User: The target is the bacterial biotin carboxyl carrier protein of acetyl-CoA carboxylase.

Target sequence: MDLRKIKKLIEMLQESDLNEIEVKEGEESVRINRKKENIVQTSPSMLATNQLNKNDNLNETDNSVKSDNHESIVSPMVGTFYRKPAPDKEPFIEVGQIIKKGETVCIIEAMKMMNQVKSEFDGTVVSINIGDGEPVEFGQELISIEKS

Starting binder: GRRRERRVRRAFRRMLEELDGVTELPDLARFRRAARRGDHRRQLFYIRRAMRRGDDLEAYLLNFMFSMAVLPRLVTPEWYRQNVANLRRIVDQ

Co-folded model of the target and the binder:
């Protein structure tokens, strides 16, 4: 083994903040364009992954029936749902609460690591669809929001 | 949205390049093969298997890779940094 490759990966991911990744790729794109290699930036494997997301039935079978103005915040990971930042703290949100895009709404714990989940929307919390400490799957609907 | 999704896809591609040739994670190659075939159910199976083994590093890494590939709209800069930091903590243990 060689955990050194994984350590190198982590270092590169830390250096490659999502905002910075776009800037670096832009610079490489300019160099590639001079060689007429602009097509290289549309990697088939990334496009194939994106098409797989389009074919995922989770989004099309449930949400189109339920709401015109309601959206769901879904789990980005397989893990365990928690409403609180810690056992002795208040929940991030309650039903009826007005929230802003970017506001933390829950935690998904995976492998003892806490992952804050943030709202994709401005709106009002309509329901919290899962109990504290319950397991969750990828894309599972956690919190319903009525969008502002 | 679309611009952020492109950034996520580029970060994911770079991650895949760094993982080329890694053989020390029992299910990594199988997970990546399933990803190329679009077999999300099999990818989730490998995540759950790593979780059942208590293989914190592989379980977390596969979980993160799946999120970046399948749910890129949910990968904010803050979520990305949080998960990379978590991976670092797991490796440093």
């Amino acid at each position: 083994m060689d955990l050194r490759k994984i350590k190198k990966l982590i270092e590169m991911l830390q250096e490659s903040d999502l905002n910075e990744i776009e800037v670096k790729e832009g610079e490489e794109s300019v160099r590639i364009n001079r060689k007429k290699e602009n097509i290289v930036q549309t990697s088939p494997s990334m496009l194939a992954t994106n098409q797989l997301n389009k074919n995922d039935n989770l989004n099309e079978t449930d949400n189109s029936v339920k709401s015109d103005n309601h959206e769901s915040i879904v789990s980005p990971m397989v893990g365990t749902f928690y409403r609180k930042p810690a056992p002795d703290k208040e929940p991030f949100i309650e039903v009826g609460q007005i929230i802003k895009k970017g506001e933390t709404v829950c935690i998904i714990e995976a492998m003892k690591m806490m992952n804050q989940v943030k709202s994709e929307f401005d709106g009002t919390v309509v329901s919290i669809n899962i109990g504290d400490g319950e397991p969750v799957e990828f894309g599972q609907e956690l919190i319903s929001i009525e969008k502002s | 949205g679309r611009r952020r999704e492109r950034r996520v896809r580029r970060a994911f591609r770079r991650m895949l390049e760094e993982l080329d040739g890694v053989t020390e994670l029992p299910d990594l190659a199988r997970f990546r093969r399933a990803a190329r075939r679009g077999d999300h159910r099999r990818q989730l199976f490998y995540i759950r298997r790593a979780m059942r083994r208590g293989d914190d590093l592989e379980a977390y890494l596969l979980n993160f890779m799946f999120s970046m590939a399948v749910l890129p709209r949910l990968v904010t800069p803050e979520w990305y940094r949080q998960n990379v930091a978590n991976l670092r903590r797991i490796v440093d243990q």

Advisor: All structures and outcomes here come from comparing predicted interfaces, and none is measured.

User: R13P+R48E+N83E on the binder: keep or toss, binding-wise?

Advisor: Toss; predicted binding worsens greatly, and the mutant has no reliable placement on the target. Originally, binder R48 forms a salt bridge with target E137, binder N83 hydrogen-bonds to target N115, and binder R13 only grazes target Q41. Charge repulsion at 48, a disturbed hydrogen bond at 83 or a proline in helix 1 could each contribute.

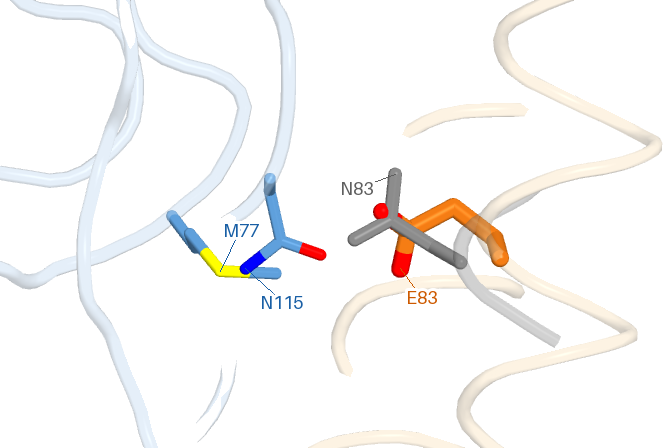
Binder N83E near target M77 and N115, with the old side chain gray, the new one orange and target residues blue. These views use one predicted model apiece and draw its polar contacts as dashes; some don't hold up in repeat predictions, and the text doesn't count them.

User: Does F12M+N86L give better affinity than the running best has?

Advisor: No, much poorer predicted affinity, with no dependable pose. Binder F12 has no stable target contact, while binder N86, in helix 5, rests against target M113. Those contacts don't reveal which substitution hurts.

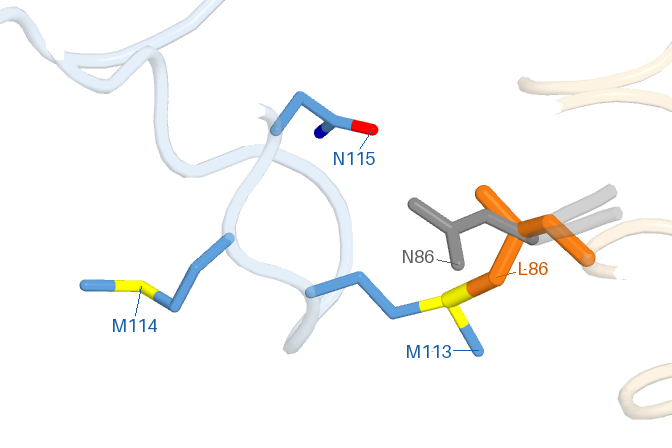
Binder N86L near target M113, M114 and N115.

User: Does W79L+N86M+I90W reduce affinity?

Advisor: Yes, predicted affinity falls sharply, leaving the binding mode uncertain. All three sit in helix 5, where binder W79 covers target P76 and M77, and binder N86 and I90 meet target M113. Shrinking one side chain while enlarging the others may spoil that fit.

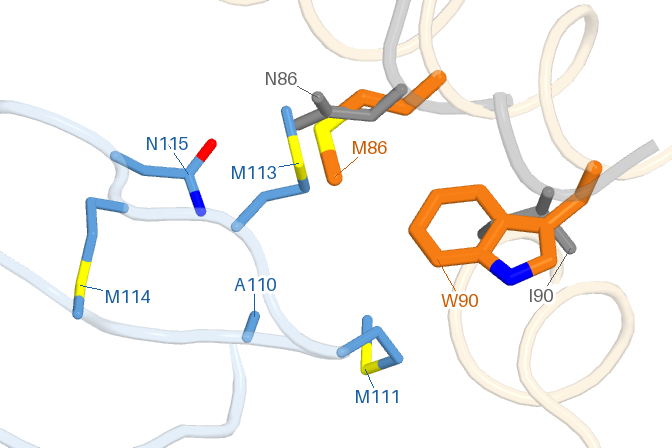
Binder N86M+I90W near target A110, M111, M113, M114 and N115.

User: Estimate whether N63W improves, impairs, or maintains binding.

Advisor: It likely impairs binding, by prediction. Binder N63, in helix 4, touches target M77 and V78 and hydrogen-bonds to the latter's backbone. Tryptophan keeps target M77 but leaves V78, bonding to the target P76 backbone as the binder shifts. The ring is probably too bulky for the original arrangement.

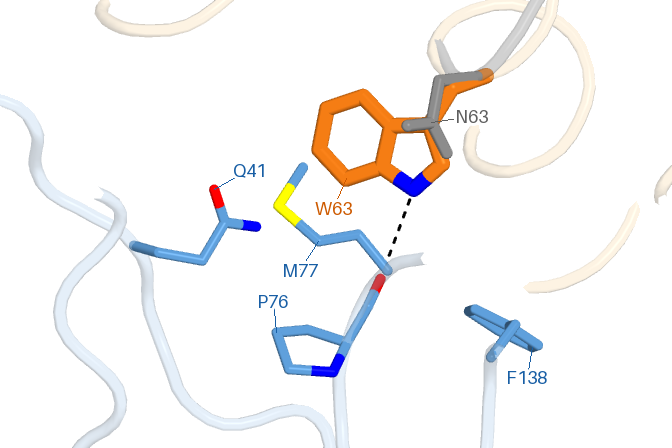
Binder N63W near target P76, M77 and F138, with the old binder overlaid on the new pose.

User: I47T+L71F+W79F: keep or toss?

Advisor: Keep; predicted binding improves, making this mutant the running best. In the binder's loop, F71 retains target F138 and also reaches G139. Binder F79 still covers target P76 and M77, while position 47, in helix 3, lets go of target V78. The pose moves, and binder R73 loses its salt bridge to target E120. Aromatic packing at 71 might help, but no substitution is tested alone.

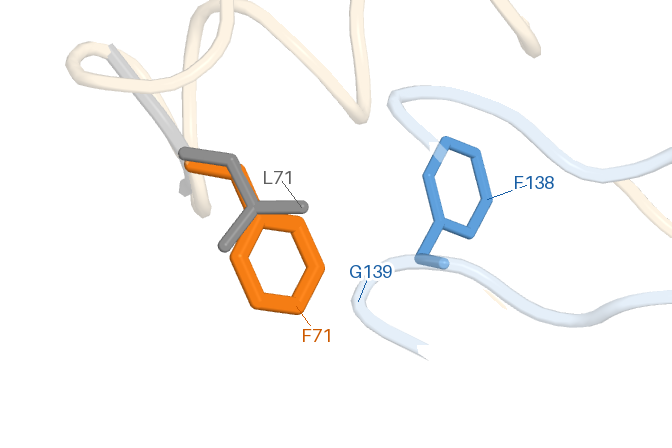
Binder L71F near target F138 and G139, with the old binder overlaid on the new pose.

User: Does S67T give better affinity than the running best has?

Advisor: No, far poorer predicted affinity, with no trustworthy pose. Binder S67, in helix 4, hydrogen-bonds to the backbone of target P76. Threonine keeps the hydroxyl but adds a methyl group, which may not fit among its present neighbours.

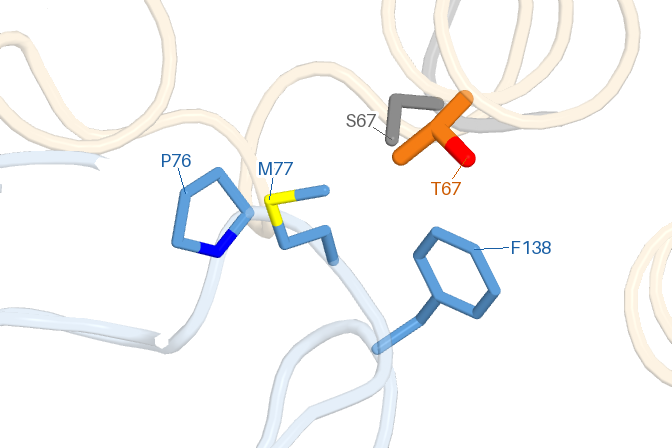
Binder S67T near target P76, M77 and F138, with the mutant overlaid on the earlier pose.

User: Does R2K+L87W+R88Q reduce affinity?

Advisor: Yes, modelled affinity drops steeply, and the mutant cannot be placed reliably. In helix 5, binder L87 and R88 lie against target I10, and the arginine hydrogen-bonds to target Q14. Binder R2 only brushes target E27, so crowding at 87 or shorter reach at 88 seems the likelier cause.

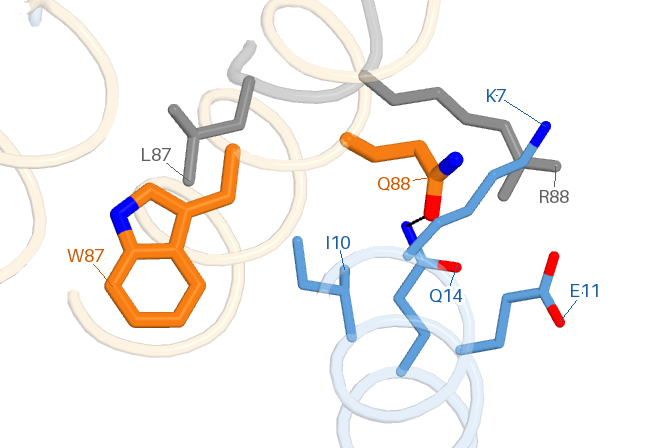
Binder L87W+R88Q near target K7, I10, E11 and Q14.

User: Would R3M+N86M improve, impair, or maintain binding?

Advisor: It is predicted to impair binding severely, with no clear pose. Binder R3 has no lasting target contact, whereas binder N86 touches target M113. Every mutant with a hydrophobic residue at 86 has fared badly, hinting that asparagine suits this spot, though each carries other substitutions.

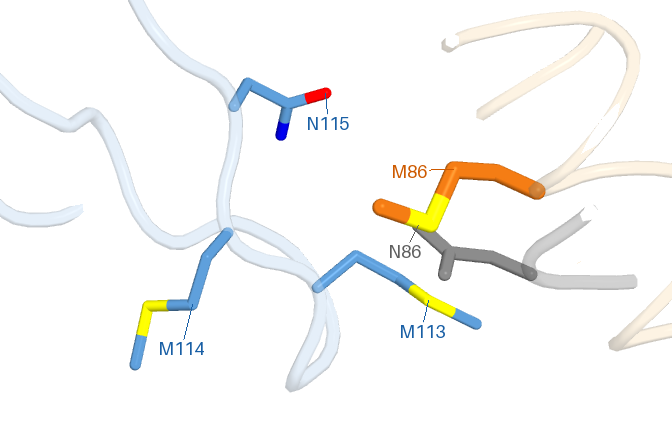
Binder N86M near target M113, M114 and N115.

User: S67T+F71N+L74A: keep or toss?

Advisor: Toss; computed binding worsens greatly. The pose shifts, although binder T67 keeps the hydrogen bond to target P76. In the binder's loop, N71 loses target G139, and A74 only skims target P76, where leucine covers both V74 and P76. Stripping hydrophobic surface from this loop plausibly contributes.

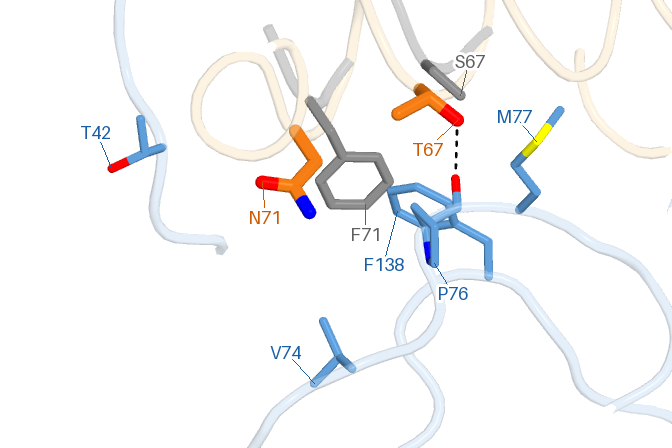
Binder S67T+F71N near target V74, P76 and F138, with the old binder overlaid on the new pose.

User: Does Y60E+L61F+F66V give better affinity than the running best has?

Advisor: No, much poorer predicted affinity, and no credible placement. In helix 4, binder Y60 nestles among target M77, A110, M111 and M113 and hydrogen-bonds to target N115. Glutamate probably suits that greasy patch poorly. The mutant also shrinks binder F66, which meets target F138, and enlarges binder L61 beside target L9, so the blame may be shared.

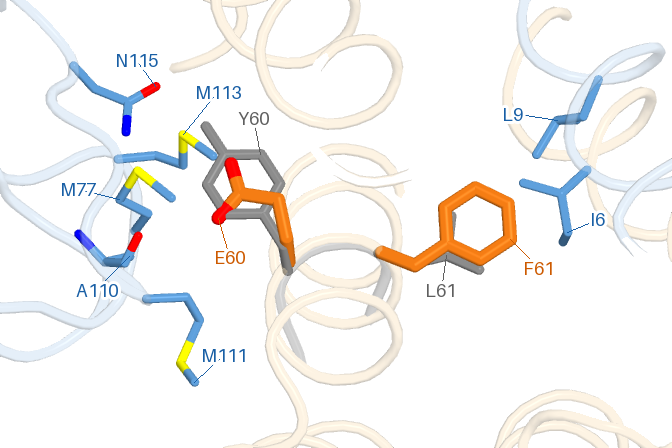
Binder Y60E+L61F near target L9, M77, M111, M113 and N115, with the mutant overlaid on the earlier pose.

User: Does M15W+N83H+V84W reduce affinity?

Advisor: Yes, predicted affinity decreases. Each larger side chain reaches further: binder W15 adds target I10, binder H83 adds target M77, and binder W84 adds target D17. But the pose changes, pulling binder F79 off target P76 and M77, and binder L19 off target L9. The added bulk seems to displace useful packing.

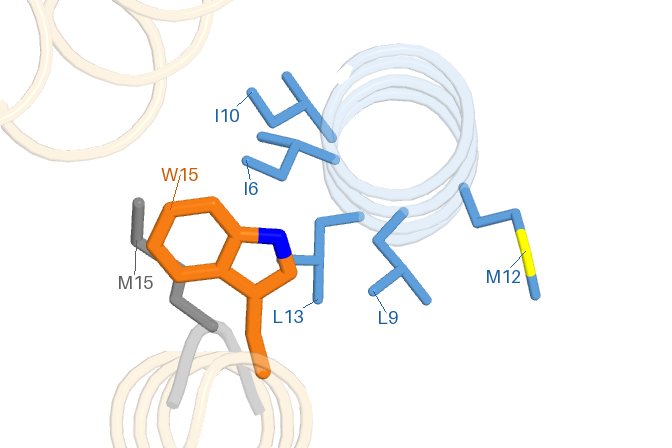
Binder M15W near target L9, I10 and L13.

User: Estimate whether R14V+E18F+F64V improves, impairs, or maintains binding.

Advisor: The prediction is that it impairs binding. Binder positions 14 and 18, in helix 1, both lose target M12, while position 64 stays marginal. As the binder moves, its F79 again leaves target P76 and M77, and its V84 leaves target L13. The lost hydrophobic packing may explain the decline.

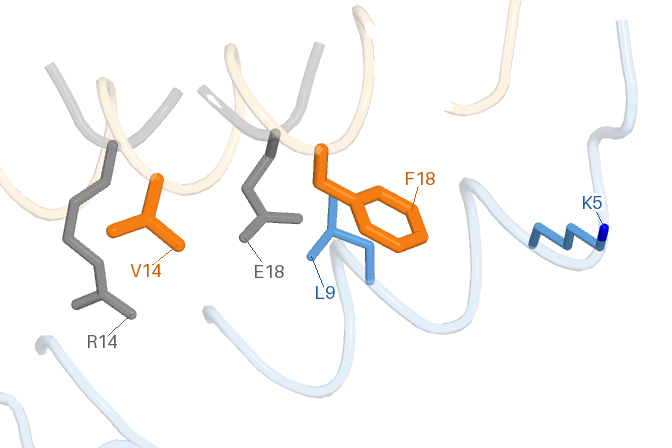
Binder R14V+E18F near target K5 and L9, with the old binder overlaid on the new pose.

User: S67N: keep or toss?

Advisor: Toss; predicted binding is far worse. Asparagine still bonds to the target P76 backbone, but binder Y60 loses target M77 and A110, and binder L44 loses target F138. The longer side chain may preserve its hydrogen bond only by pushing the binder out of position.

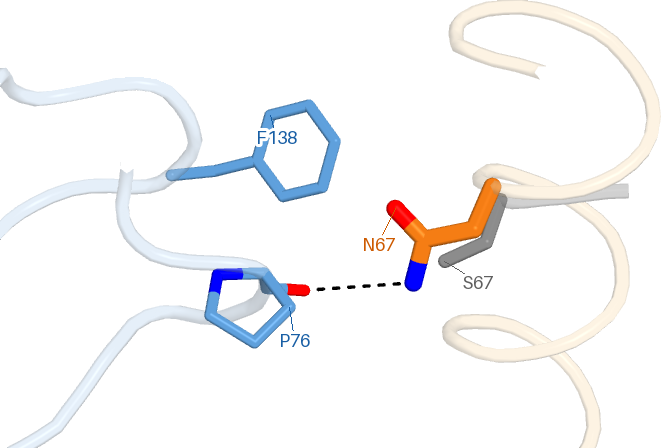
Binder S67N near target P76 and F138, with the old binder overlaid on the new pose.

User: Does E18L+S67I give better affinity than the running best has?

Advisor: No, much poorer modelled affinity. Binder L18 touches target L9 and M12 just as glutamate does. Binder I67 leans on target P76 and F138, but its side chain cannot hydrogen-bond. In the altered pose, binder N63 loses its bond to target V78, and binder Y60 slips off target M77 and A110. Position 67 looks the likelier culprit.

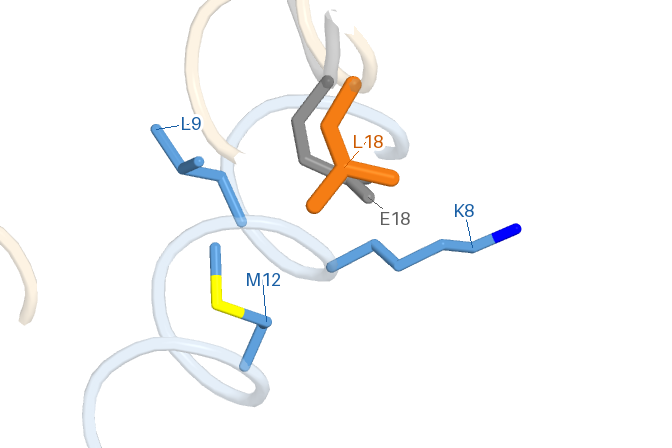
Binder E18L near target K8, L9 and M12.

User: Does S67T+F71L reduce affinity?

Advisor: No, predicted affinity increases, and this mutant becomes the running best. Binder T67 keeps the bond to target P76, the restored binder L71 holds target F138 but not G139, and binder T47 now reaches target F138. This mutant differs from the unsuccessful S67T only at 71, so leucine beats phenylalanine when threonine is present. Perhaps the smaller neighbour leaves room for the methyl group.

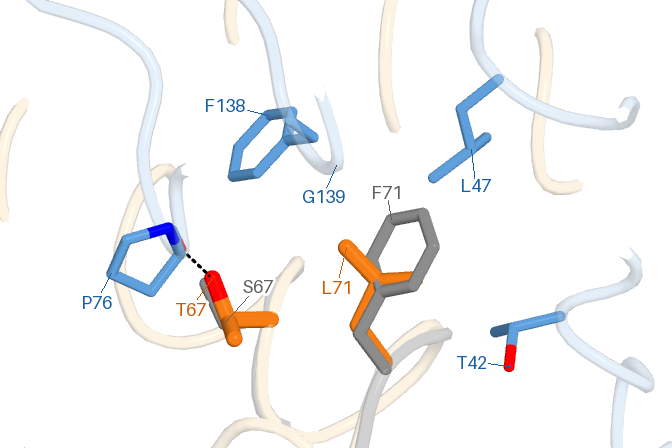
Binder S67T+F71L near target P76, F138 and G139, with the old binder overlaid on the new pose.

User: Would R10K improve, impair, or maintain binding?

Advisor: It is expected to impair binding greatly. Binder R10, in helix 1, forms a salt bridge with target E28, whereas lysine finds no stable partner. The binder shifts, its T47 losing target F138 and its Y60 losing target M77 and A110. Charge alone seems insufficient without arginine's reach and broad hydrogen-bonding tip.

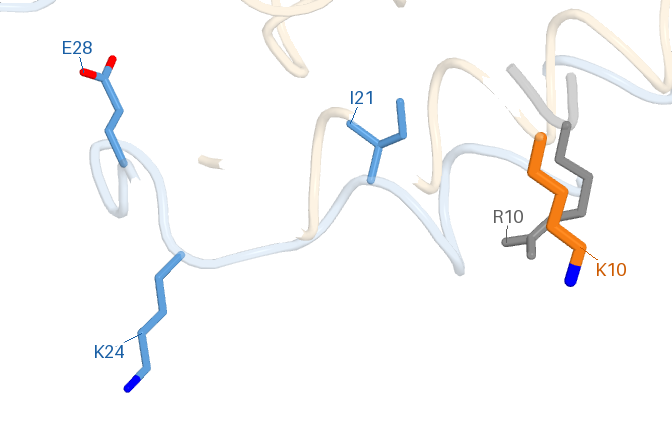
Binder R10K near target I21, K24 and E28.

User: Y60A+Y80W: keep or toss?

Advisor: Toss; predicted binding worsens sharply. Binder W80 preserves tyrosine's contacts with target L13 and L18, including the backbone hydrogen bond. Binder A60, however, merely grazes target M111, abandoning the rest of the methionine patch and target N115, and the pose moves. Losing the ring at 60 is probably the main cost.

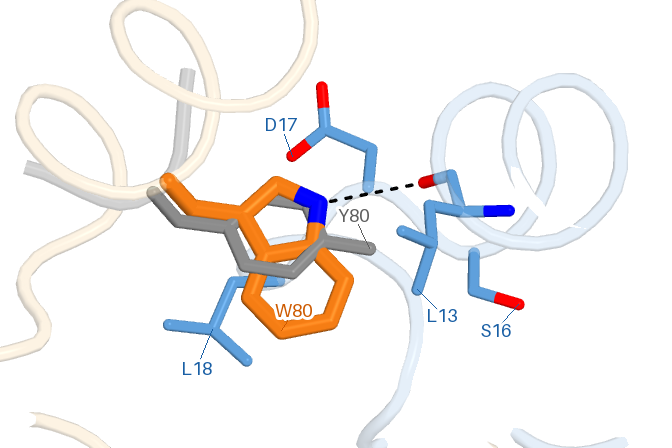
Binder Y80W near target L13, S16, D17 and L18.

User: Does L25Y give better affinity than the running best has?

Advisor: Yes, better predicted affinity, so it is carried forward. Binder L25, in a loop, only brushes target M1 and I6, while tyrosine settles against target D2 and I6. The pose adjusts: binder R4 bonds to the target L18 backbone, and binder R7 trades contact with target I21 for a salt bridge to target D17. A larger ring with a polar tip may suit this partly charged end of the target's helix.

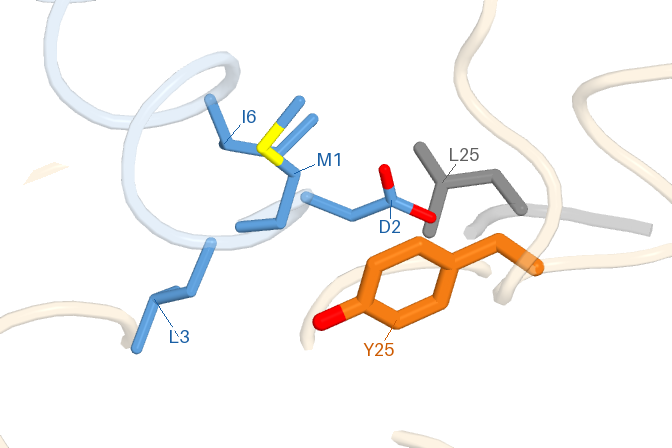
Binder L25Y near target M1, D2, L3 and I6.

User: Which design is best overall?

Advisor: The one carrying I47T+W79F, S67T and L25Y, with leucine restored at 71. Its predicted binding is far better than the starting binder's, and its interface is modelled with confidence.

Final sequence: GRRRERRVRRAFRRMLEELDGVTEYPDLARFRRAARRGDHRRQLFYTRRAMRRGDDLEAYLLNFMFTMAVLPRLVTPEFYRQNVANLRRIVDQ

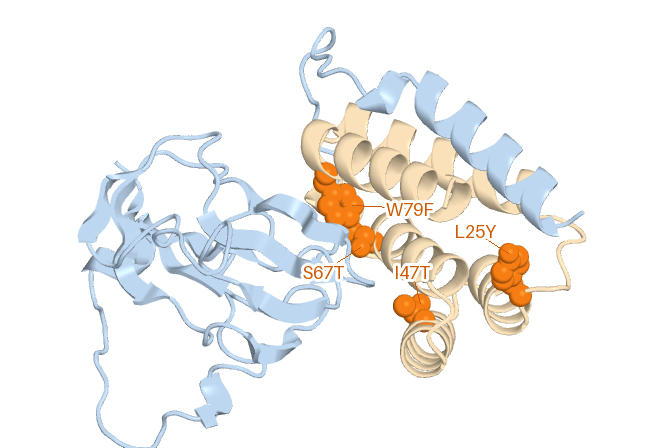
The final complex, with the target pale blue, the binder pale orange and the side chains of L25Y, I47T, S67T and W79F as orange spheres.

User: What does this target want from a binder?

Advisor: The predictions favor hydrophobic packing secured by hydrogen bonds, often to the target's backbone. In binder helix 4, that means tyrosine at 60 for the patch around target M77, M111 and M113, a compact asparagine at 63 for target V78, and a small hydroxyl side chain at 67 for target P76. Threonine there succeeds only alongside leucine at 71. Binder L44, F66 and L71 supply nonpolar cover for target F138, as binder L74 and F79 do for target P76.

Along the target's N-terminal helix, they favor tyrosine at binder 25, in a design that retains hydrophobic M15, Y80, V84 and L87. They also favor arginine at binder 10, although its salt bridge is absent from the final model. Keeping binder R48, N83 and N86 looks prudent, on evidence from combined substitutions only.

The predictions argue against removing the ring at binder 60, placing asparagine or isoleucine at 67, thinning the loop at 71 and 74, or crowding the interface with tryptophan. A substitution that gains contacts locally can still cost more by displacing packing elsewhere.